A tryptophan sits on a strand of the target, a ribosomal-protein-alanine N-acetyltransferase from Chloroflexota, at a site that mixes hydrophobic and charged side chains. Facing it is a 64-residue minibinder. Every structure and binding outcome described here comes from prediction, and nothing has been measured.

Target sequence: MRVQDIPEVLEIERACFSMPWSSHAYRYEIEENTLSWYVVARPAPAPTARGVLGKIKRLSPSAPPRTPIIGYGGFWLMVDEAHISTLAVAPPYRRRGVGELLLLTMIEEARRRGAATVTLEVRVSNLPAQRLYEKYGFTIQGRRVRYYSDNGEDAYIMTTPPLRSASYRETLAALKARLYERLSAEKPPSGT

Starting binder: RREQARFAYARPAQMYVERLAKVDGREPERIAENNLRLVTDDGVYLTEQDGDFWVVAFYDYNDQ

Here is the predicted structure of the unmutated complex.
């Protein structure tokens, strides 16, 4: 995630969350917070046009424009534990594995940075998110009473097994292989 | 006094102190709505507001 990504990120954030972060907070996280890491997801670029006759499409001398941001996530490295600070997918792109890809990417980066575990809060009513986290080996470790100020909802605290354990690394490898297979099968046809 | 971490919001600063406490088998004390204190053998961790930021500060018993 770069500072120039913030306007697009905030549009998704306002659509996804009742209490969005400020532009100032994201700027600090990207530029100065050495404990944080943030990533964006973009779709693959569409193929460019044809070339025939005097209308033969000349290749652009500049790089093609970047595709729009469709999701993002980030974490703080809290001592020895990566705490997921945010994970969002733009509403039109939900249920296509984008959230799972972002989660997997953050788990892998947290492990690379030496985190022992990954942890997060999730609304007790958010069953789809809880199922995704359970799929990635998260288990409920606690509960924060009235954690969400918009409606007074509790949060579950969910945490991975040790990231360095052999069994968890095998679980992640299997999940990653299935995810990439699914994402390849869902690629749009040529000329989209 | 040493700054251990800096956040744009009070909550992640509190979470940082909570994690420090849990790693050591200790419990932090809430001293105000947005302020935690963790007493250790080597010093005290506090969450503190610093302008628009919230910091985790460490006050070492042996550091003057």
């Amino acid at each position: 995630m770069r500072v120039q990504d913030i306007p697009e990120v905030l549009e998704i954030e306002r659509a996804c969350f009742s209490m969005p972060w400020s532009s100032h907070a994201y700027r600090y996280e990207i530029e100065e917070n050495t404990l944080s890491w943030y990533v964006v997801a973009r779709p693959a670029p569409a193929p460019t046009a044809r070339g025939v006759l005097g209308k033969i499409k000349r290749l652009s001398p500049s790089a093609p424009p970047r595709t729009p941001i469709i999701g993002y996530g980030g974490f703080w490295l809290m001592v020895d534990e990566a705490h997921i600070s945010t994970l969002a997918v733009a509403p039109p792109y939900r249920r296509r594995g984008v959230g799972e890809l972002l989660l997997l990417t953050m788990i892998e980066e947290a492990r690379r940075r030496g985190a022992a575990t990954v942890t997060l809060e999730v609304r007790v009513s958010n069953l789809p998110a809880q199922r995704l986290y359970e799929k990635y080996g998260f288990t409920i470790q606690g509960r924060r009473v009235r954690y969400y100020s918009d409606n007074g909802e509790d949060a579950y605290i969910m945490t991975t097994p040790p990231l360095r354990s052999a069994s968890y690394r095998e679980t992640l490898a299997a999940l990653k292989a299935r995810l990439y297979e699914r994402l390849s099968a869902e690629k749009p046809p040529s000329g989209t | 006094r040493r700054e251990q971490a800096r956040f744009a919001y009070a909550r992640p600063a509190q979470m940082y102190v909570e994690r420090l406490a849990k790693v050591d088998g200790r419990e932090p004390e809430r001293i105000a709505e947005n302020n935690l204190r963790l007493v250790t053998d080597d010093g005290v961790y506090l969450t503190e507001q610093d302008g628009d930021f919230w910091v985790v500060a460490f006050y070492d018993y042996n550091d003057q």

That tryptophan is the target's Trp76. The binder meets it and the surrounding surface mainly through its first strand, a short loop and its first helix. Each trial makes one replacement in the best design so far, the incumbent, and compares the variant with it.

Trial 1 changes arginine 19 to histidine in the binder's helix. The arginine lies against the target's Met78, Val79 and Glu81 and forms salt bridges with Asp80 and Glu81. Binding-wise, the variant is predicted to be severely impaired. It cannot be placed reliably on the target, probably because histidine, shorter and mostly uncharged, is a poor partner for the two acids. Arg19 stays.

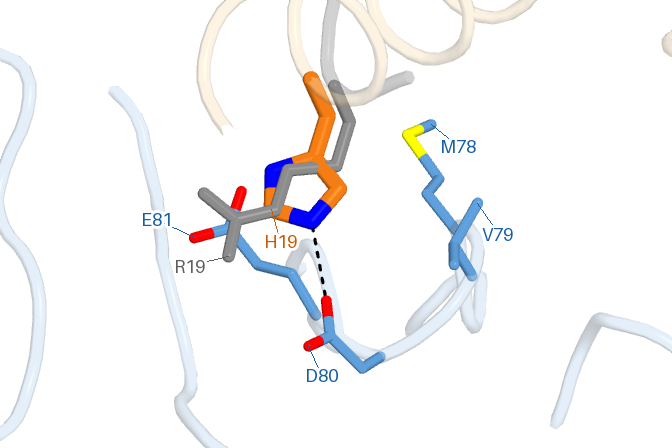
Arginine 19 to histidine, with the old side chain gray, the new one orange, and target residues Met78, Val79, Asp80 and Glu81 blue. The close-ups each come from a single predicted structure, whose polar contacts are dashed; a bond that most other predictions lack is treated as absent in the text.

Trial 2 changes alanine 8 to phenylalanine in the binder's loop, where the alanine touches the target's Ala25. With this replacement, the binder is predicted to bind more tightly. The ring reaches both His24 and Ala25 on a target helix, likely burying surface that a methyl group leaves open. Elsewhere, binder Arg11 gains a hydrogen bond to the backbone of target Tyr147, while binder Arg19 loses contact with target Met78. Phe8 is carried forward.

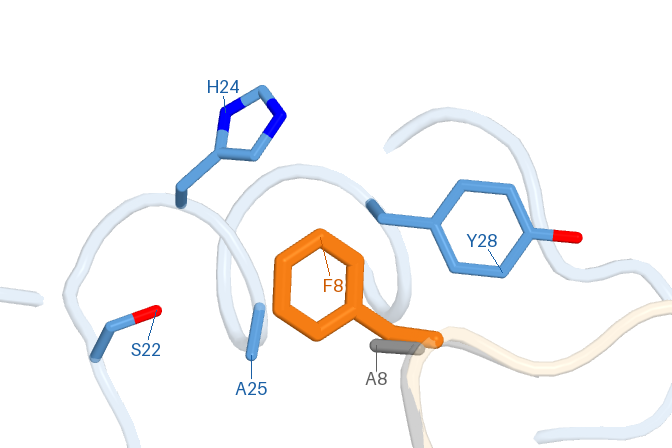
Alanine 8 to phenylalanine, with the target's Ser22, His24, Ala25 and Tyr28.

Trial 3 changes proline 12 to valine early in the binder's helix, where the proline rests on the target's Trp76. Modeling suggests that the binder loses affinity. Valine still meets the tryptophan, but binder Phe7 parts from target Met78, and binder Met15 from target His83. Proline's rigid ring may help position those neighbors, and it is retained.

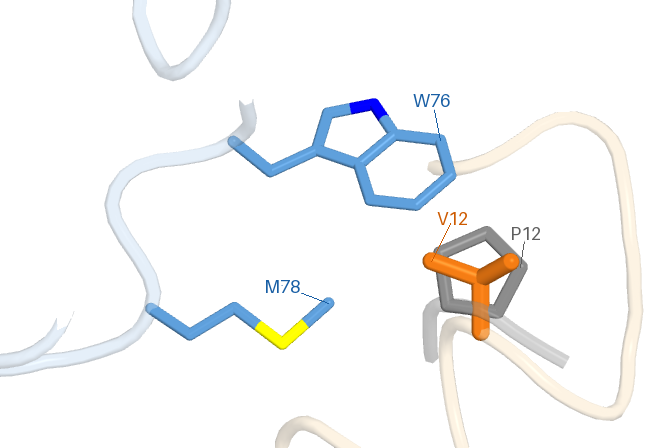
Proline 12 to valine, with the target's Trp76 and Met78.

Trial 4 changes tyrosine 16 to phenylalanine, at a helix position touching the target's Leu35, Met78 and Val79. Against the incumbent, the predicted binding outcome is roughly a wash. Phenylalanine keeps the same hydrophobic partners, suggesting that the ring does the work and the hydroxyl adds little. The incumbent keeps Tyr16.

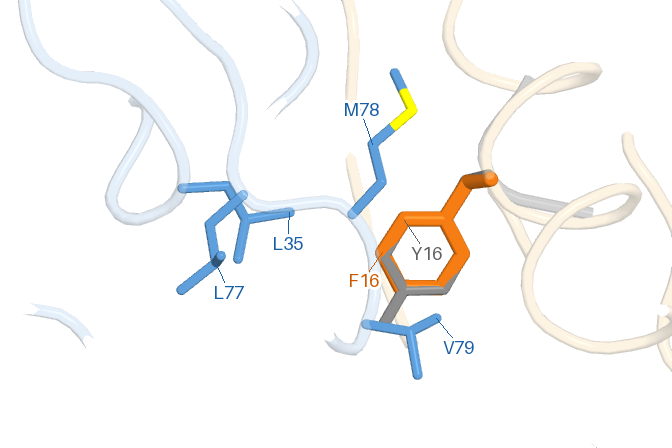
Tyrosine 16 to phenylalanine, with the target's Leu35, Leu77, Met78 and Val79.

Trial 5 changes arginine 6 to glutamate in the binder's first strand. The arginine leans on the target's Tyr28 and makes a backbone hydrogen bond to it. The variant is predicted to be a far worse binder than the incumbent. Yet glutamate keeps these contacts and adds hydrogen bonds to Tyr28 and Asn33, and binder Phe8 now reaches Tyr28, although binder Arg11 loses its bond to target Tyr147. The contacts hardly explain so large a loss. Repulsion from the target's Glu29, Glu31 and Glu32, just along the chain, is one possibility. Arg6 stays.

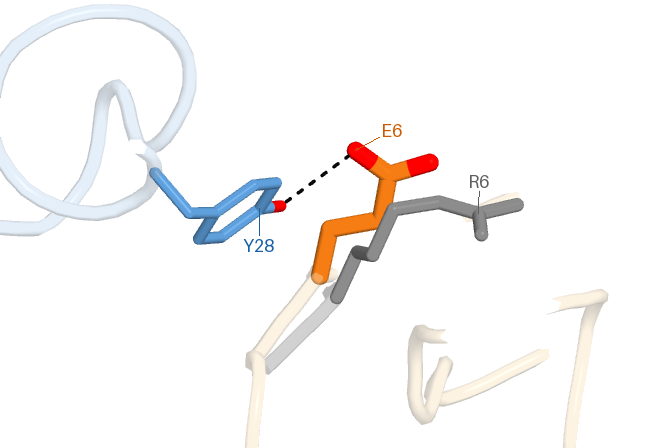
Arginine 6 to glutamate, with the target's Tyr28.

Trial 6 changes proline 12 to threonine, returning to the helix residue that sits on target Trp76. In predicted binding, the variant is greatly impaired. Threonine touches the tryptophan too, but binder Phe7 again loses target Met78. Like valine, threonine branches close to the backbone, which may fit poorly here, and it also brings a hydroxyl to a hydrophobic surface. The variant is dropped.

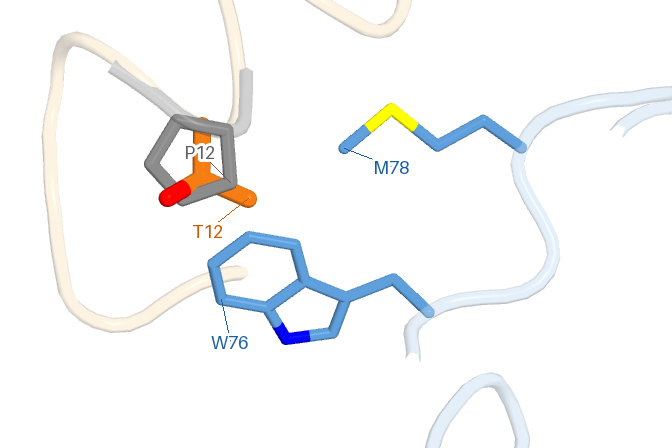
Proline 12 to threonine, with the target's Trp76 and Met78.

Trial 7 changes proline 12 to aspartate, putting a charge where the proline meets target Trp76. With aspartate, the binder is expected to bind much less tightly. The tryptophan contact survives and binder Met15 gains target Glu121, while binder Tyr9 loses target Ala25. Partly burying a carboxylate probably adds to the cost of giving up proline's shape. The incumbent stands.

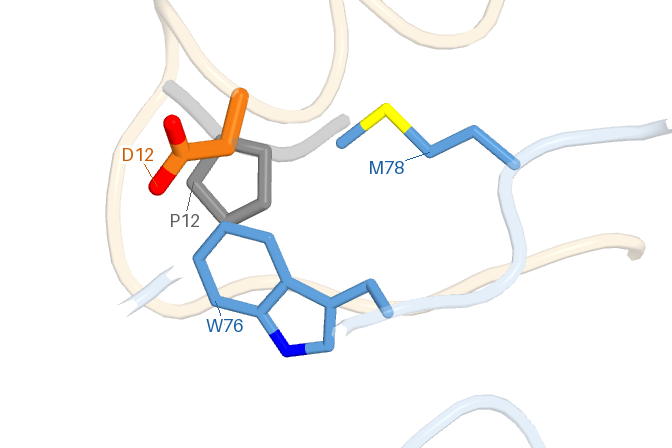
Proline 12 to aspartate, with the target's Trp76 and Met78.

Trial 8 changes proline 12 to glutamine, exchanging the compact ring on target Trp76 for a longer, neutral, polar chain. Modeling suggests a large loss of affinity. Glutamine still touches Trp76 and no other contact changes, so the contacts offer no explanation. Lost rigidity is a plausible cause, and Pro12 remains.

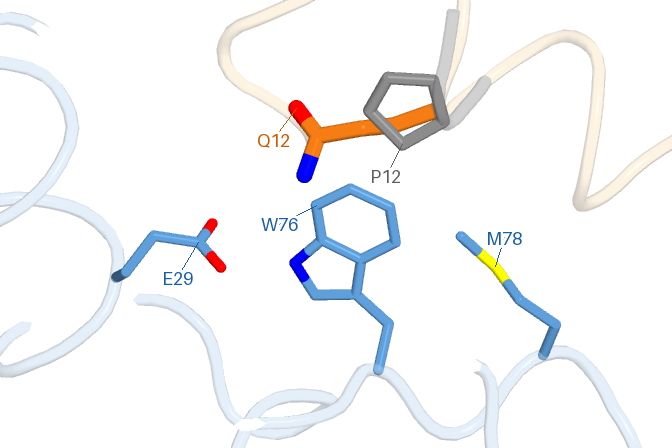
Proline 12 to glutamine, with the target's Glu29, Trp76 and Met78.

Trial 9 changes alanine 5 to isoleucine in the first strand, where the alanine only grazes the target's Leu35. Compared with the incumbent, the computed binding outcome is a loss. Isoleucine makes fuller contact with Leu35, but the hydrogen bond from binder Arg11 to target Tyr147 disappears. Extra bulk may nudge the binder enough to disturb another part of the interface. Ala5 is kept.

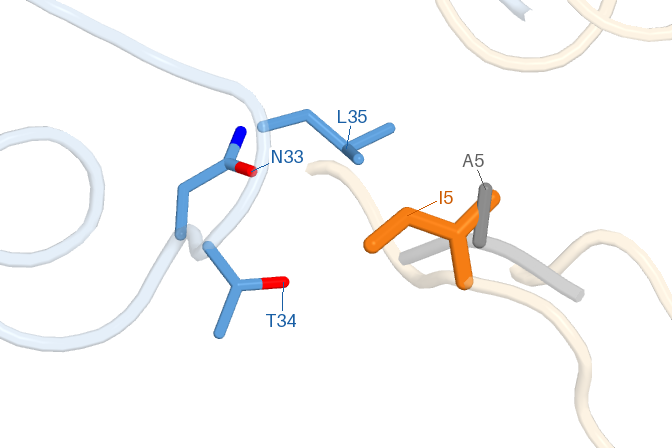
Alanine 5 to isoleucine, with the target's Asn33, Thr34 and Leu35.

Trial 10 changes phenylalanine 7 to arginine on the same strand, where the ring lies against the target's Trp76 and Met78. The variant is modeled as a far worse binder than the incumbent. No dependable bound arrangement emerges. This hydrophobic patch likely cannot repay the cost of stripping water from a charged side chain, and Phe7 stays.

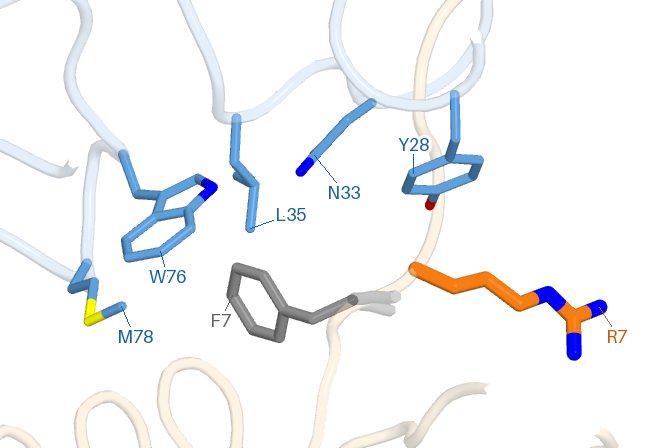
Phenylalanine 7 to arginine, laid onto the earlier design's pose, with the target's Tyr28, Asn33, Leu35, Trp76 and Met78.

Trial 11 changes glutamate 3 to valine, at a first-strand position with no lasting contact with the target. Binding-wise, the variant is predicted to be improved. Valine makes no consistent contact either, so the interface does not account for the gain. It may steady the strand, a conformation valine favors, or removing a negative charge may help. Val3 joins Phe8 in the incumbent.

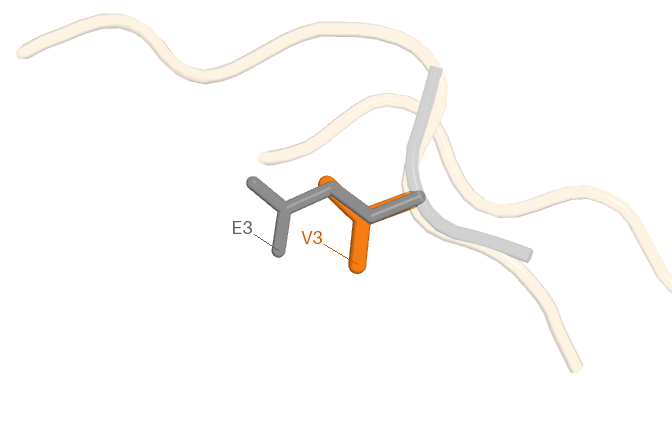
Glutamate 3 to valine, with no target residue near enough to draw.

Trial 12 changes proline 12 to alanine, placing a methyl group where the proline touches target Trp76. With alanine, the binder is predicted to bind far less tightly. The tryptophan contact persists, but binder Tyr9 loses its hydrogen bond to the backbone of target Ser22. Since small, branched, polar and charged replacements all fall short, proline's own shape and backbone constraint seem to matter most. The proline is kept.

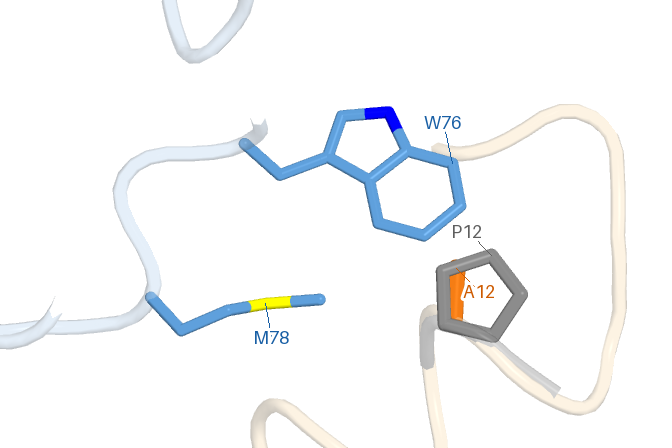
Proline 12 to alanine, with the target's Trp76 and Met78.

Trial 13 changes methionine 15 to phenylalanine in the helix, where the methionine contacts the target's Met78, His83 and Tyr147. Modeling suggests that the binder gains affinity. Phenylalanine holds on to those partners and adds Trp76, Glu121 and Arg144. A broad, rigid ring probably fills this partly aromatic surface more completely than a slender, flexible chain. Phe15 is carried forward.

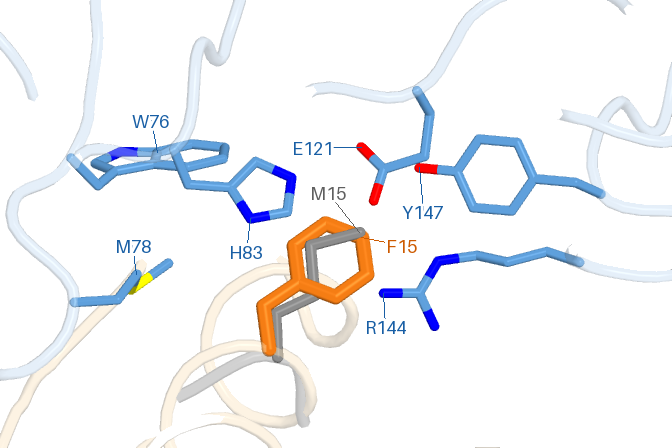
Methionine 15 to phenylalanine, with the target's Trp76, Met78, His83, Glu121, Arg144 and Tyr147.

Trial 14 changes arginine 19 to valine. In the incumbent, this helix residue runs along the target's Met78, Val79 and Glu81 and pairs its charge with Asp80 and Glu81. The predicted binding outcome is a heavy loss, and the variant finds no convincing placement. Valine, like histidine, lacks arginine's reach and dependable positive charge, which strengthens the inference that the salt bridges matter. Arg19 remains.

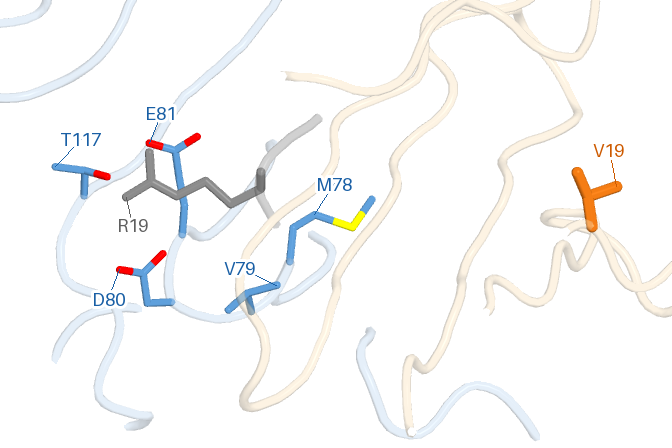
Arginine 19 to valine, laid onto the earlier design's pose, with the target's Met78, Val79, Asp80, Glu81 and Thr117.

Trial 15 changes glutamate 18 to asparagine in the helix, where the glutamate forms a salt bridge with the target's Arg144. The variant is expected to be a much worse binder than the incumbent. Asparagine only brushes Arg144, and binder Phe15 loses touch with it. The salt bridge may both attract the target and hold its arginine beside the ring. Glu18 stays.

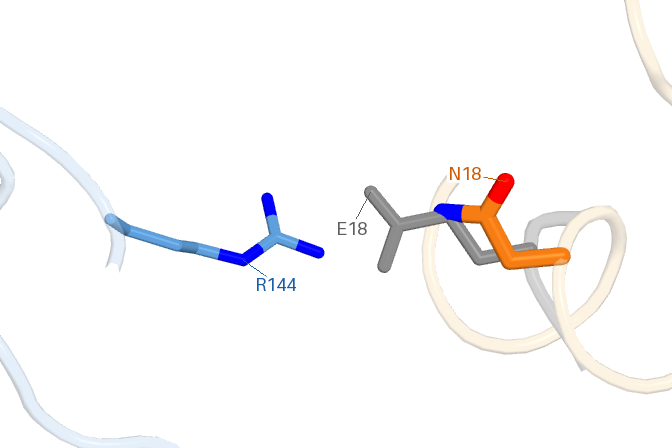
Glutamate 18 to asparagine, with the target's Arg144.

Trial 16 changes glutamate 18 to serine, swapping the charged partner of target Arg144 for a small polar residue. Predicted binding is sharply impaired. The variant's position on the target is too uncertain for contacts to be read. Serine and asparagine are both shorter than glutamate and uncharged, so polarity alone seems insufficient, though these trials cannot separate length from charge. The incumbent stands.

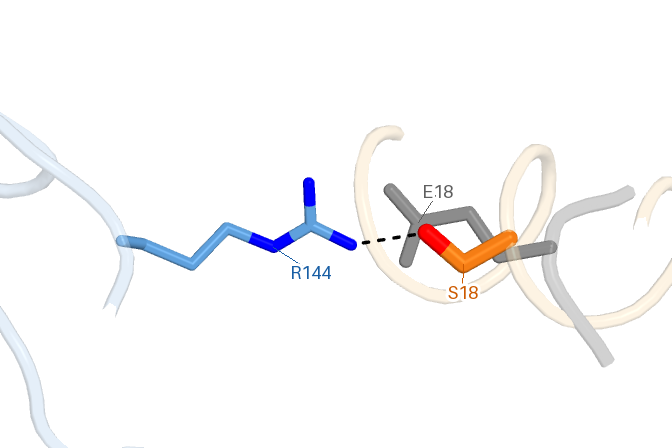
Glutamate 18 to serine, with the target's Arg144.

Trial 17 changes leucine 20 to isoleucine in the helix, where the leucine rests against the target's Val79. With this isomer, the binder is predicted to bind much less tightly. No reliable complex emerges, so contacts cannot show why. Branching next to the backbone may strain the helix or spoil the local fit, even at equal size. Leu20 is retained.

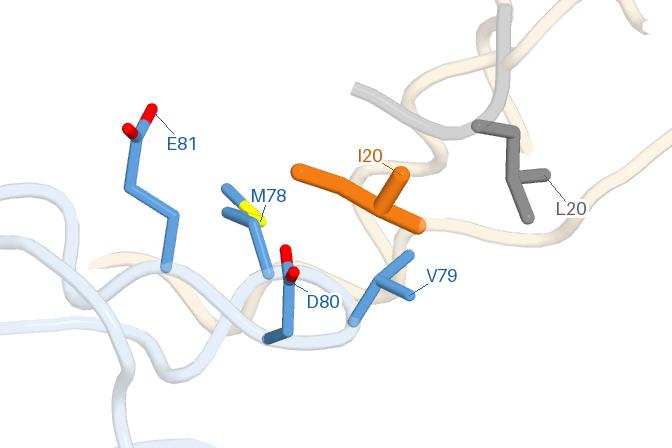
Leucine 20 to isoleucine, laid onto the earlier design's pose, with the target's Met78, Val79, Asp80 and Glu81.

The best design overall combines glutamate 3 to valine, alanine 8 to phenylalanine and methionine 15 to phenylalanine. It is predicted to bind far better than the starting design, and its interface is modeled with confidence.

Final binder: RRVQARFFYARPAQFYVERLAKVDGREPERIAENNLRLVTDDGVYLTEQDGDFWVVAFYDYNDQ

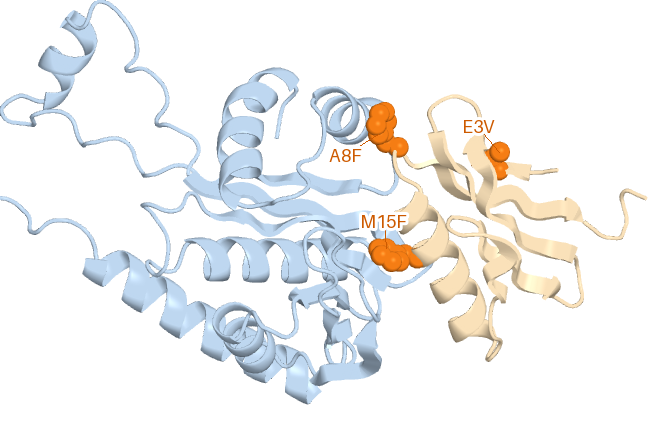
The whole final complex, with the target pale blue, the binder pale orange, and the side chains that differ from the start as orange spheres.

The predictions favor a binder that covers the target's Leu35, Trp76, Met78 and Val79 with closely fitting hydrophobic side chains. On the binder, that means phenylalanine at 7, proline at 12, tyrosine or phenylalanine at 16, leucine at 20, and a phenylalanine at 15 that also extends to the target's His83, Arg144 and Tyr147. Around the target's His24, Ala25 and Tyr28, they favor phenylalanine at binder position 8 and arginine over glutamate at 6. The binder's Tyr9 and Phe53 also touch this region but are untested. Away from the interface, valine is preferred to glutamate at 3.

The predictions also favor long, complementary charges on the helix: glutamate at 18 for the target's Arg144, and arginine at 19 for its Asp80 and Glu81. They argue against making either one shorter and neutral, putting a charge on the hydrophobic patch, replacing the proline, or introducing isoleucine at 5 or 20.